# Designing a minibinder against naphthalene 1,2-dioxygenase

A phenylalanine on a beta strand marks the middle of this site on naphthalene 1,2-dioxygenase, with acidic side chains and a glycine-containing loop nearby. The starting design, an 86-residue minibinder, lays its fourth and fifth helices across this surface.

Target sequence: MSNWIDVAAEADLFEGAGIAVAPEGQDIAVFKLEDGVYAINNLCSHGNAKLCDGFVEGHNVECPFHQAMFDVRDGSVSCGPATEPAKSWPVKIEDGRVYLDLAV

Starting binder sequence: QSVVERLRRARSDEERRRIVVRWALDNGASPRDSREVARAIVDFRHGRASVRELQVAIQRVFKRISSPRGRDELRAIHRQVMIEAQ

Here is the predicted structure of the unmutated complex.
Amino acid sequence: MSNWIDVAAEADLFEGAGIAVAPEGQDIAVFKLEDGVYAINNLCSHGNAKLCDGFVEGHNVECPFHQAMFDVRDGSVSCGPATEPAKSWPVKIEDGRVYLDLAV
Amino acid sequence: QSVVERLRRARSDEERRRIVVRWALDNGASPRDSREVARAIVDFRHGRASVRELQVAIQRVFKRISSPRGRDELRAIHRQVMIEAQ
């Protein structure tokens, strides 16, 4: 089953940066990369860092206050002190809008 | 001295801008992108620019940097700027 929720205009995305969206009260980071648009949990385990504010290189984002890096495509830990992957959500773009599947 | 250490020791926004512009030019950024990232860093420090504006300016410079050292230094600059704004 799927639950596609409209979270942003595609025009609000910038390649190499993240934005925060809050569908159903969740804090989710959406990243536009060269090859696609991806969504992962926005909160670092310490609760004071937002991954949408992190440095993006390739498919990775670095936590702005910790050197943990996550692959934004699936939330897996790429390097650094993080031990748990970030949850990820399927993304689709339709008619200039960004949707996340919150059934995942 | 690293660029981050020089930025930490800077006593004025003018000095911070000069440090960032010189660093960015030395690492291959255009004069325009070098001035824009320096402005974004200072404006973000004072709450006049959003984190998105900072990220956009940083990414324009990043696209011009081919050396691993320059890329690592820009990542360190971004992290330091975020830490100082906390």

All structures and binding changes here are computed, not measured, and come from how a structure prediction model builds and rates each variant's interface. Each variant is made from the working design, the best one up to that point.

## The patch around target Asp53

Binder Gln55 to Asn, combined with His78 to Ile, makes predicted binding much weaker. In the starting design, Gln55 on helix 4 hydrogen-bonds to the backbone of target Cys52 and Gly54. His78 on helix 5 bonds to the backbone of target Asp53 and rests against Gly54 and the central Phe55. The variant cannot be placed reliably on the target, and this pair alone does not show which mutation is responsible.

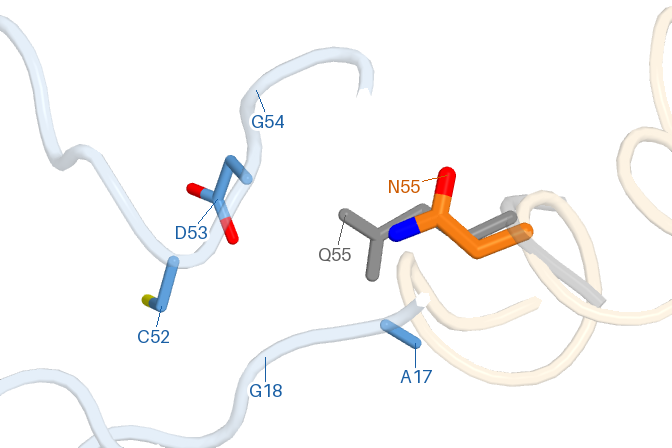
Binder Gln55 to Asn, overlaid on the earlier design's pose, with the old side chain in gray, the new one in orange and target residues including Cys52, Asp53 and Gly54 in blue. Throughout, dashed lines are the polar contacts of just the one model drawn; some don't hold up in repeat predictions, and the text doesn't count them.

Binder Val51 to Ala leaves predicted binding essentially unchanged. Either side chain on helix 4 touches target Asp53, and in the variant binder Arg52 also reaches target Ile19. Valine's extra methyl groups seem to contribute little, and the working design stays as it is.

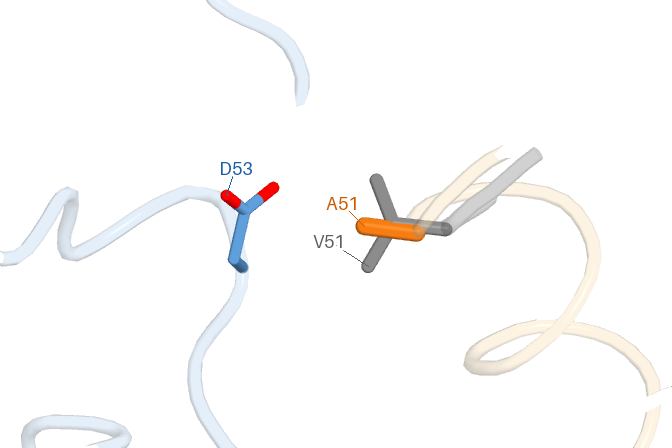
Binder Val51 to Ala beside target Asp53.

Binder His78 to Asn is expected to reduce affinity sharply. No dependable binding mode emerges. Asparagine can donate a hydrogen bond, but it probably cannot match the way the histidine ring reaches the target Asp53 backbone while covering Gly54 and Phe55.

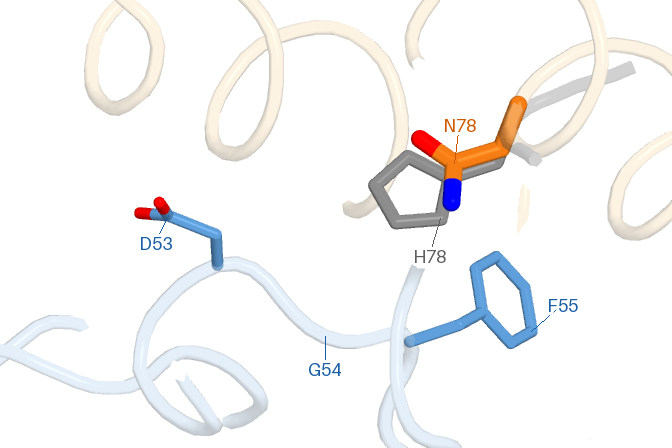
Binder His78 to Asn with target Asp53, Gly54 and Phe55.

Binder Gln55 to Asn, by itself, outperforms the working design in silico and is carried forward. Glutamine lies against target Ala17 and Asp53 and bonds to the Cys52 and Gly54 backbone, whereas asparagine bonds to the Asp53 backbone. Farther along helix 4, binder Arg60 now meets target Phe14, and binder Lys63 forms a salt bridge with target Glu15. The shorter amide may let the helix settle more favorably. This result also points to His78 to Ile as the damaging half of the earlier pair.

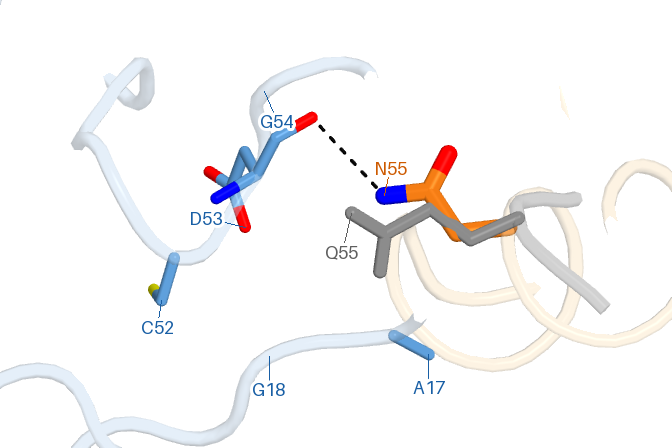
Binder Gln55 to Asn near target Ala17, Cys52, Asp53 and Gly54.

## The target's acidic rim

With binder Arg79 to Pro, the predicted effect is strongly negative. Arginine pairs with target Glu62 from helix 5, while the proline variant has no reliable placement. Proline removes the positive charge and lacks the backbone NH that a helix uses, so it may also distort the segment carrying binder His78.

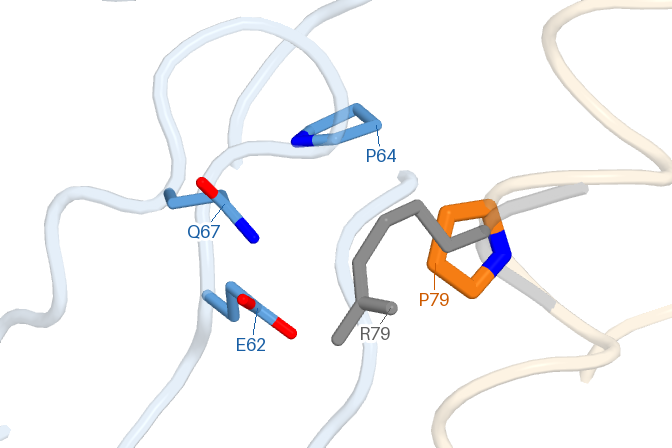
Binder Arg79 to Pro, overlaid on the earlier design's pose, with target Glu62, Pro64 and Gln67.

A variant carrying binder Arg75 to Trp and Met82 to Trp is expected to be a far weaker binder. On helix 5, Arg75 lies over target Phe55 and forms salt bridges with Glu57 and Glu62, while binder Met82 touches target Pro64. How the variant would dock is uncertain. Lost charge pairing and crowding by the bulky indole rings are both plausible causes, and the mutations cannot be judged separately.

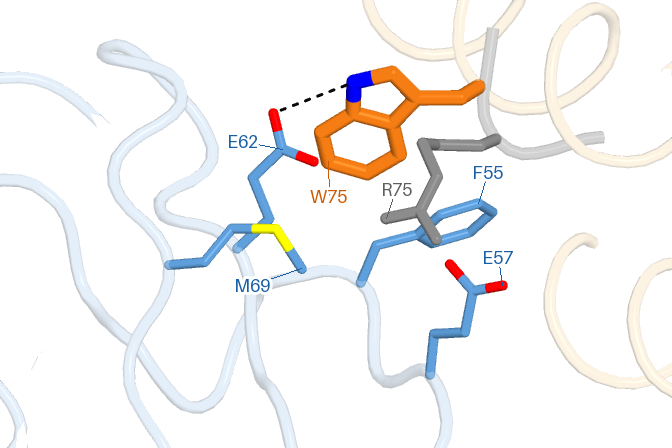
Binder Arg75 to Trp among target Phe55, Glu57, Glu62 and Met69.

Binder Lys63 to Tyr underperforms in silico by a wide margin. Lysine on helix 4 runs alongside target Glu15 and pairs with its carboxylate, a salt bridge that neutral tyrosine cannot form. That loss may matter, although the modelled complex is too uncertain to show what the ring does instead.

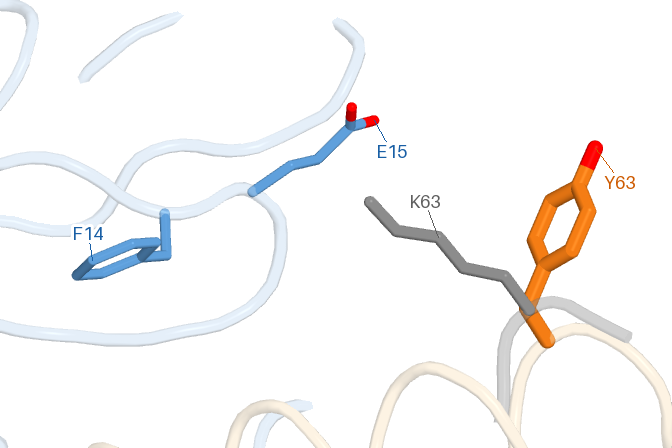
Binder Lys63 to Tyr near target Phe14 and Glu15.

## Helix 4 along the target's loop and strand

For binder Arg52 to Met, the predicted effect is neutral, and arginine stays. Arginine hydrogen-bonds to the target Asp12 backbone and touches Ile19. Methionine gives up that bond for nonpolar contact with target Phe14, Ala17 and Ile19, while binder Arg60 loses touch with Phe14. The gains and losses appear to cancel.

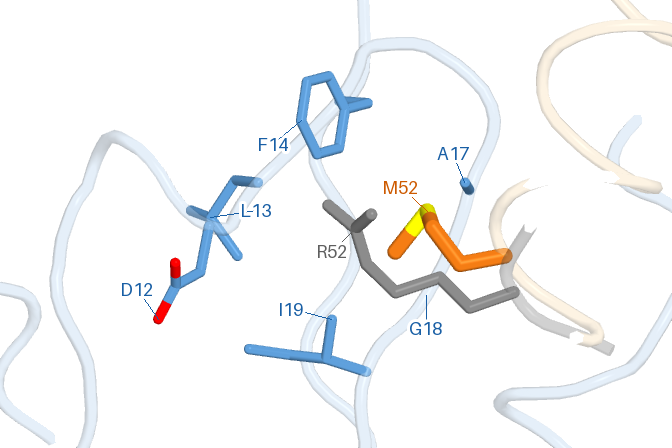
Binder Arg52 to Met with target Asp12, Phe14, Ala17 and Ile19.

Binder Gln59 to Ile gives much weaker predicted binding. Glutamine spans two parts of the target, touching Gly16 in the loop and hydrogen-bonding to the Val56 backbone in the strand. Isoleucine contacts target Phe14, Gly16 and Ala17 but has no polar group for that bond. Binder Arg60 also leaves target Phe14, and binder Lys63 loses its bridge to target Glu15. Added nonpolar contact seems a poor substitute here.

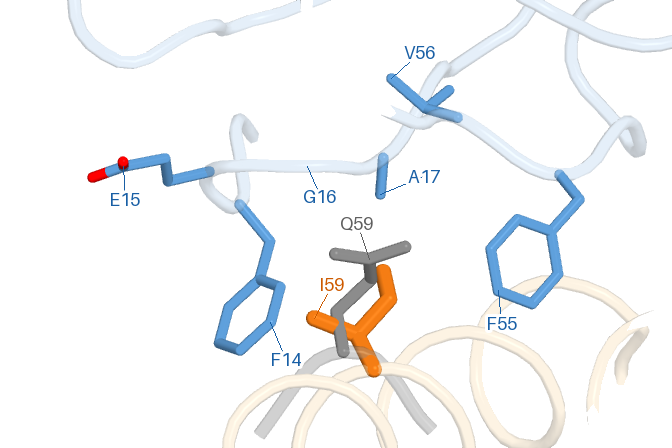
Binder Gln59 to Ile with target Phe14, Gly16, Ala17 and Val56.

Together, binder Gln59 to Tyr and Arg79 to Ser are expected to reduce affinity. Tyrosine lies against target Glu15 and Gly16 without the Val56 bond, and serine only grazes target Pro64 where arginine paired with Glu62. Binder Arg52 and Asn55 gain some packing, but Arg60 loses its contact with target Phe14, and the salt bridges from binder Lys63 and Arg71 disappear. Each mutation removes a polar link, so either could contribute.

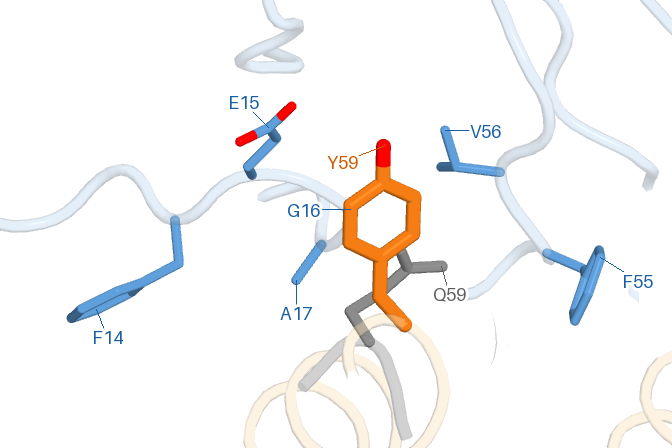
Binder Gln59 to Tyr near target Glu15, Gly16 and Val56.

Binder Phe62 to Leu makes predicted binding stronger and joins the working design. The old ring touches target Phe55 and Glu57, whereas leucine keeps only Phe55. Binder Arg71 now nestles against target Glu57, its salt-bridge partner. The smaller side chain may preserve hydrophobic contact while leaving that charged pair more room.

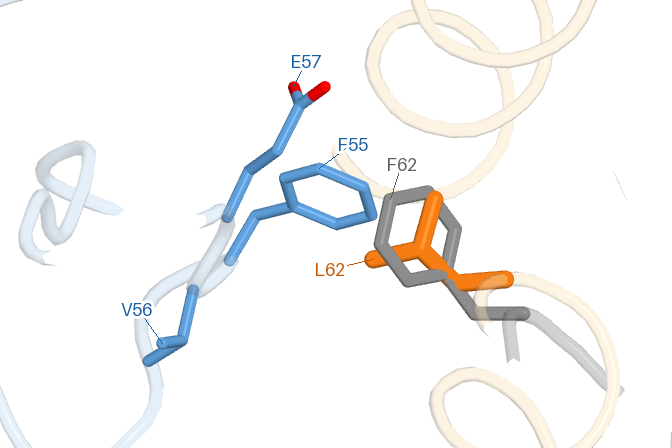
Binder Phe62 to Leu beside target Phe55, Val56 and Glu57.

Binder Gln59 to Arg with Leu62 to Arg has a strongly negative predicted effect. Arg59 touches target Phe14 and Gly16 and bonds to the backbone of Glu15 instead of Val56. Binder Arg62 abandons target Phe55 for a salt bridge with Glu57, while binder Arg75 loses its own bridge to that glutamate. The new charge may simply compete for an occupied partner, though its effect cannot be separated from the change at position 59.

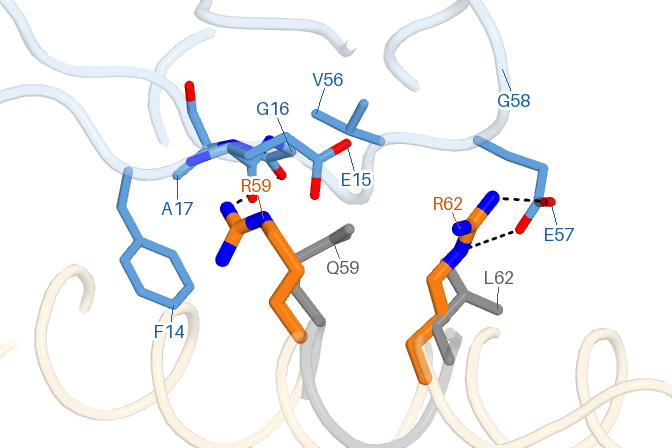
Binder Gln59 to Arg and Leu62 to Arg with target Phe14, Glu15, Gly16, Val56 and Glu57.

## The surface around target Phe14 and Ile19

The variant with binder Arg52 to Gly and Arg71 to Glu heavily underperforms in silico. In the working design, Arg52 bonds to the backbone of target Asp12 and Ala17 and touches Ile19, but glycine holds no lasting contact. On helix 5, Glu71 puts a negative charge beside target Glu57, where there was a salt bridge. Both the missing side chain and the repulsion could be costly.

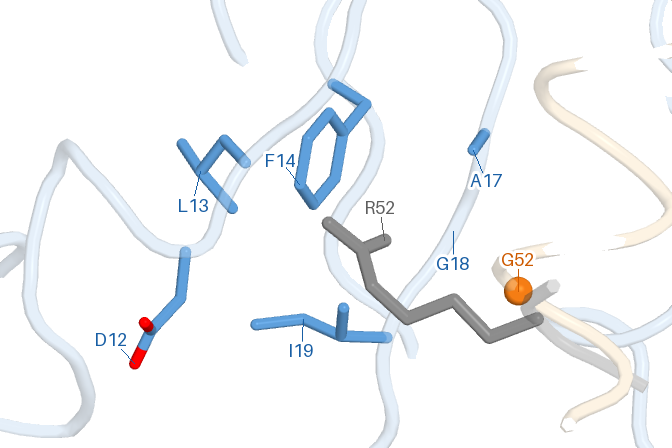
Binder Arg52 to Gly near target Asp12, Ala17 and Ile19.

Binder Arg6 to Gln with Arg52 to Phe is expected to enhance affinity, and both mutations are kept. Position 6, on helix 1, has no persistent contact with the target in either form. Phe52 trades arginine's backbone bonds for a seat on target Phe14, Ala17 and Ile19, and binder Asn55 gains contact with Ala17. Methionine reaches the same residues without a predicted gain, which suggests that the broad, rigid ring suits this surface, although the background sequence also differs.

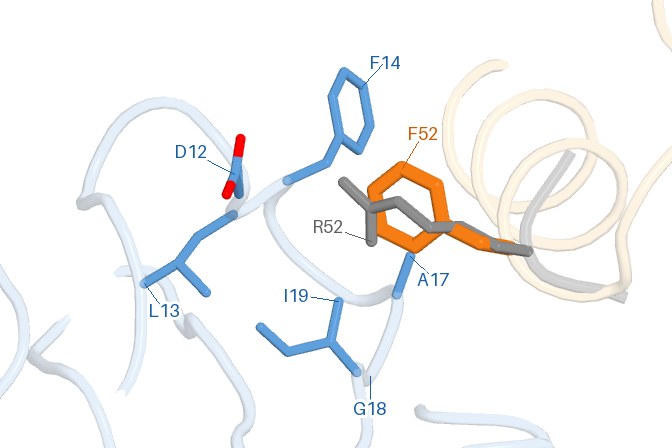
Binder Arg52 to Phe with target Phe14, Ala17 and Ile19.

In this background, binder Gln59 to Ile yields weaker predicted binding. Isoleucine again contacts target Phe14, Gly16 and Ala17 at the expense of the Val56 backbone bond. Binder Asn55 loses target Ala17, and binder Lys63 no longer bridges to target Glu15. The repeat supports a specific role for the glutamine amide.

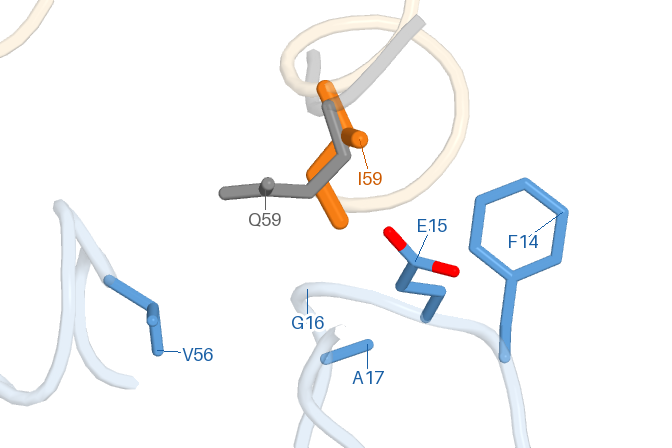
Binder Gln59 to Ile among target Phe14, Gly16, Ala17 and Val56.

Changing binder Phe52 to Arg has a negative predicted effect. Backbone bonds to target Asp12 and Ala17 return, but the ring's packing against Phe14 and Ala17 is gone, as is the contact from binder Asn55 to Ala17. Because binder Gln6 is still present, this variant isolates position 52 and shows that phenylalanine itself brings a predicted benefit.

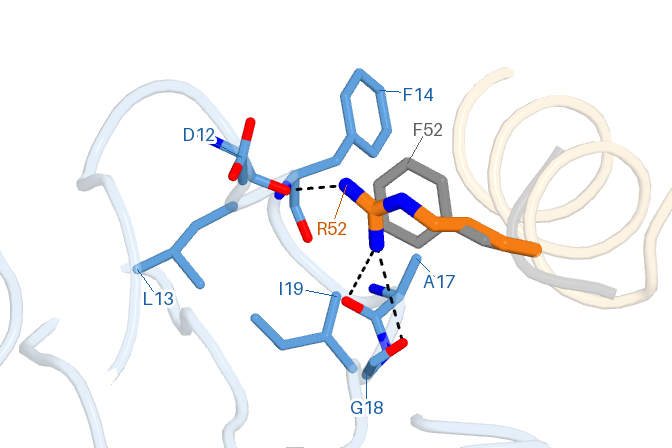
Binder Phe52 to Arg with target Asp12, Phe14, Ala17 and Ile19.

With binder Phe52 to Asp, the design is expected to be a much weaker binder. Aspartate gives up the packing against target Phe14, Ala17 and Ile19 and brings a negative charge close to target Asp53. Binder Gln59 gains a backbone bond to target Gly16, but binder His78 loses its bond to target Asp53, and binder Asn55 and Arg60 lose packing contacts. Repulsion probably compounds the loss of the ring.

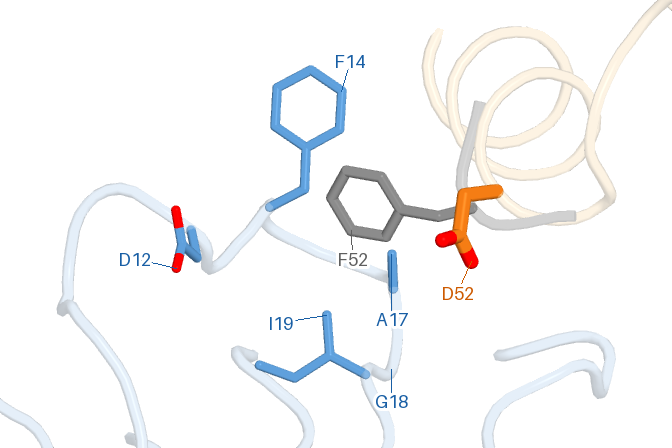
Binder Phe52 to Asp near target Phe14, Ala17 and Ile19.

## The whole interface

The best design overall carries Arg6 to Gln, Arg52 to Phe, Gln55 to Asn and Phe62 to Leu. Its predicted binding is far stronger than that of the starting design, and its interface is modelled with confidence.

Final binder sequence: QSVVEQLRRARSDEERRRIVVRWALDNGASPRDSREVARAIVDFRHGRASVFELNVAIQRVLKRISSPRGRDELRAIHRQVMIEAQ

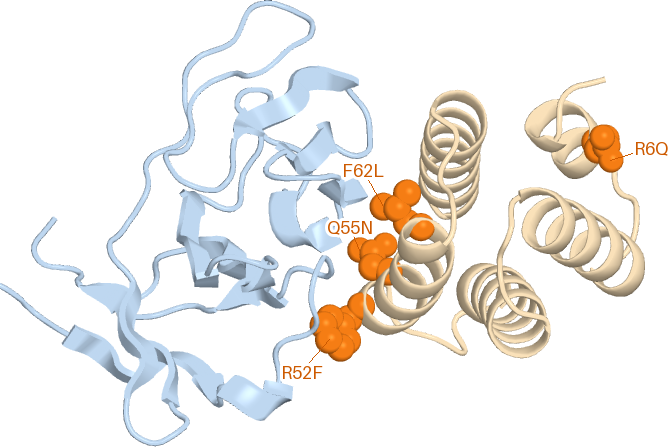
The final complex, with the target in pale blue, the binder in pale orange and side chains that differ from the start as orange spheres.

On binder helix 4, the predictions favor nonpolar side chains interspersed with amides that bond to the target's backbone. Position 52 does best with an aromatic ring over target Phe14, Ala17 and Ile19, and position 62 with a compact hydrophobic residue against target Phe55. Binder Asn55 and Gln59 reach the backbone of target Asp53 and Val56, respectively, while position 51 tolerates alanine.

On helix 5, they favor His78, which combines a backbone bond with ring packing. Around the rim they favor positive charge: binder Lys63 opposite target Glu15, and binder Arg71, Arg75 and Arg79 opposite target Glu57 and Glu62, though the evidence for these arginines comes from paired mutations or proline.

The predictions argue against acidic residues near target Asp53 or Glu57, proline or paired tryptophans on the binding face of helix 5, and trading the hydrogen bond of binder Gln59 for more nonpolar contact.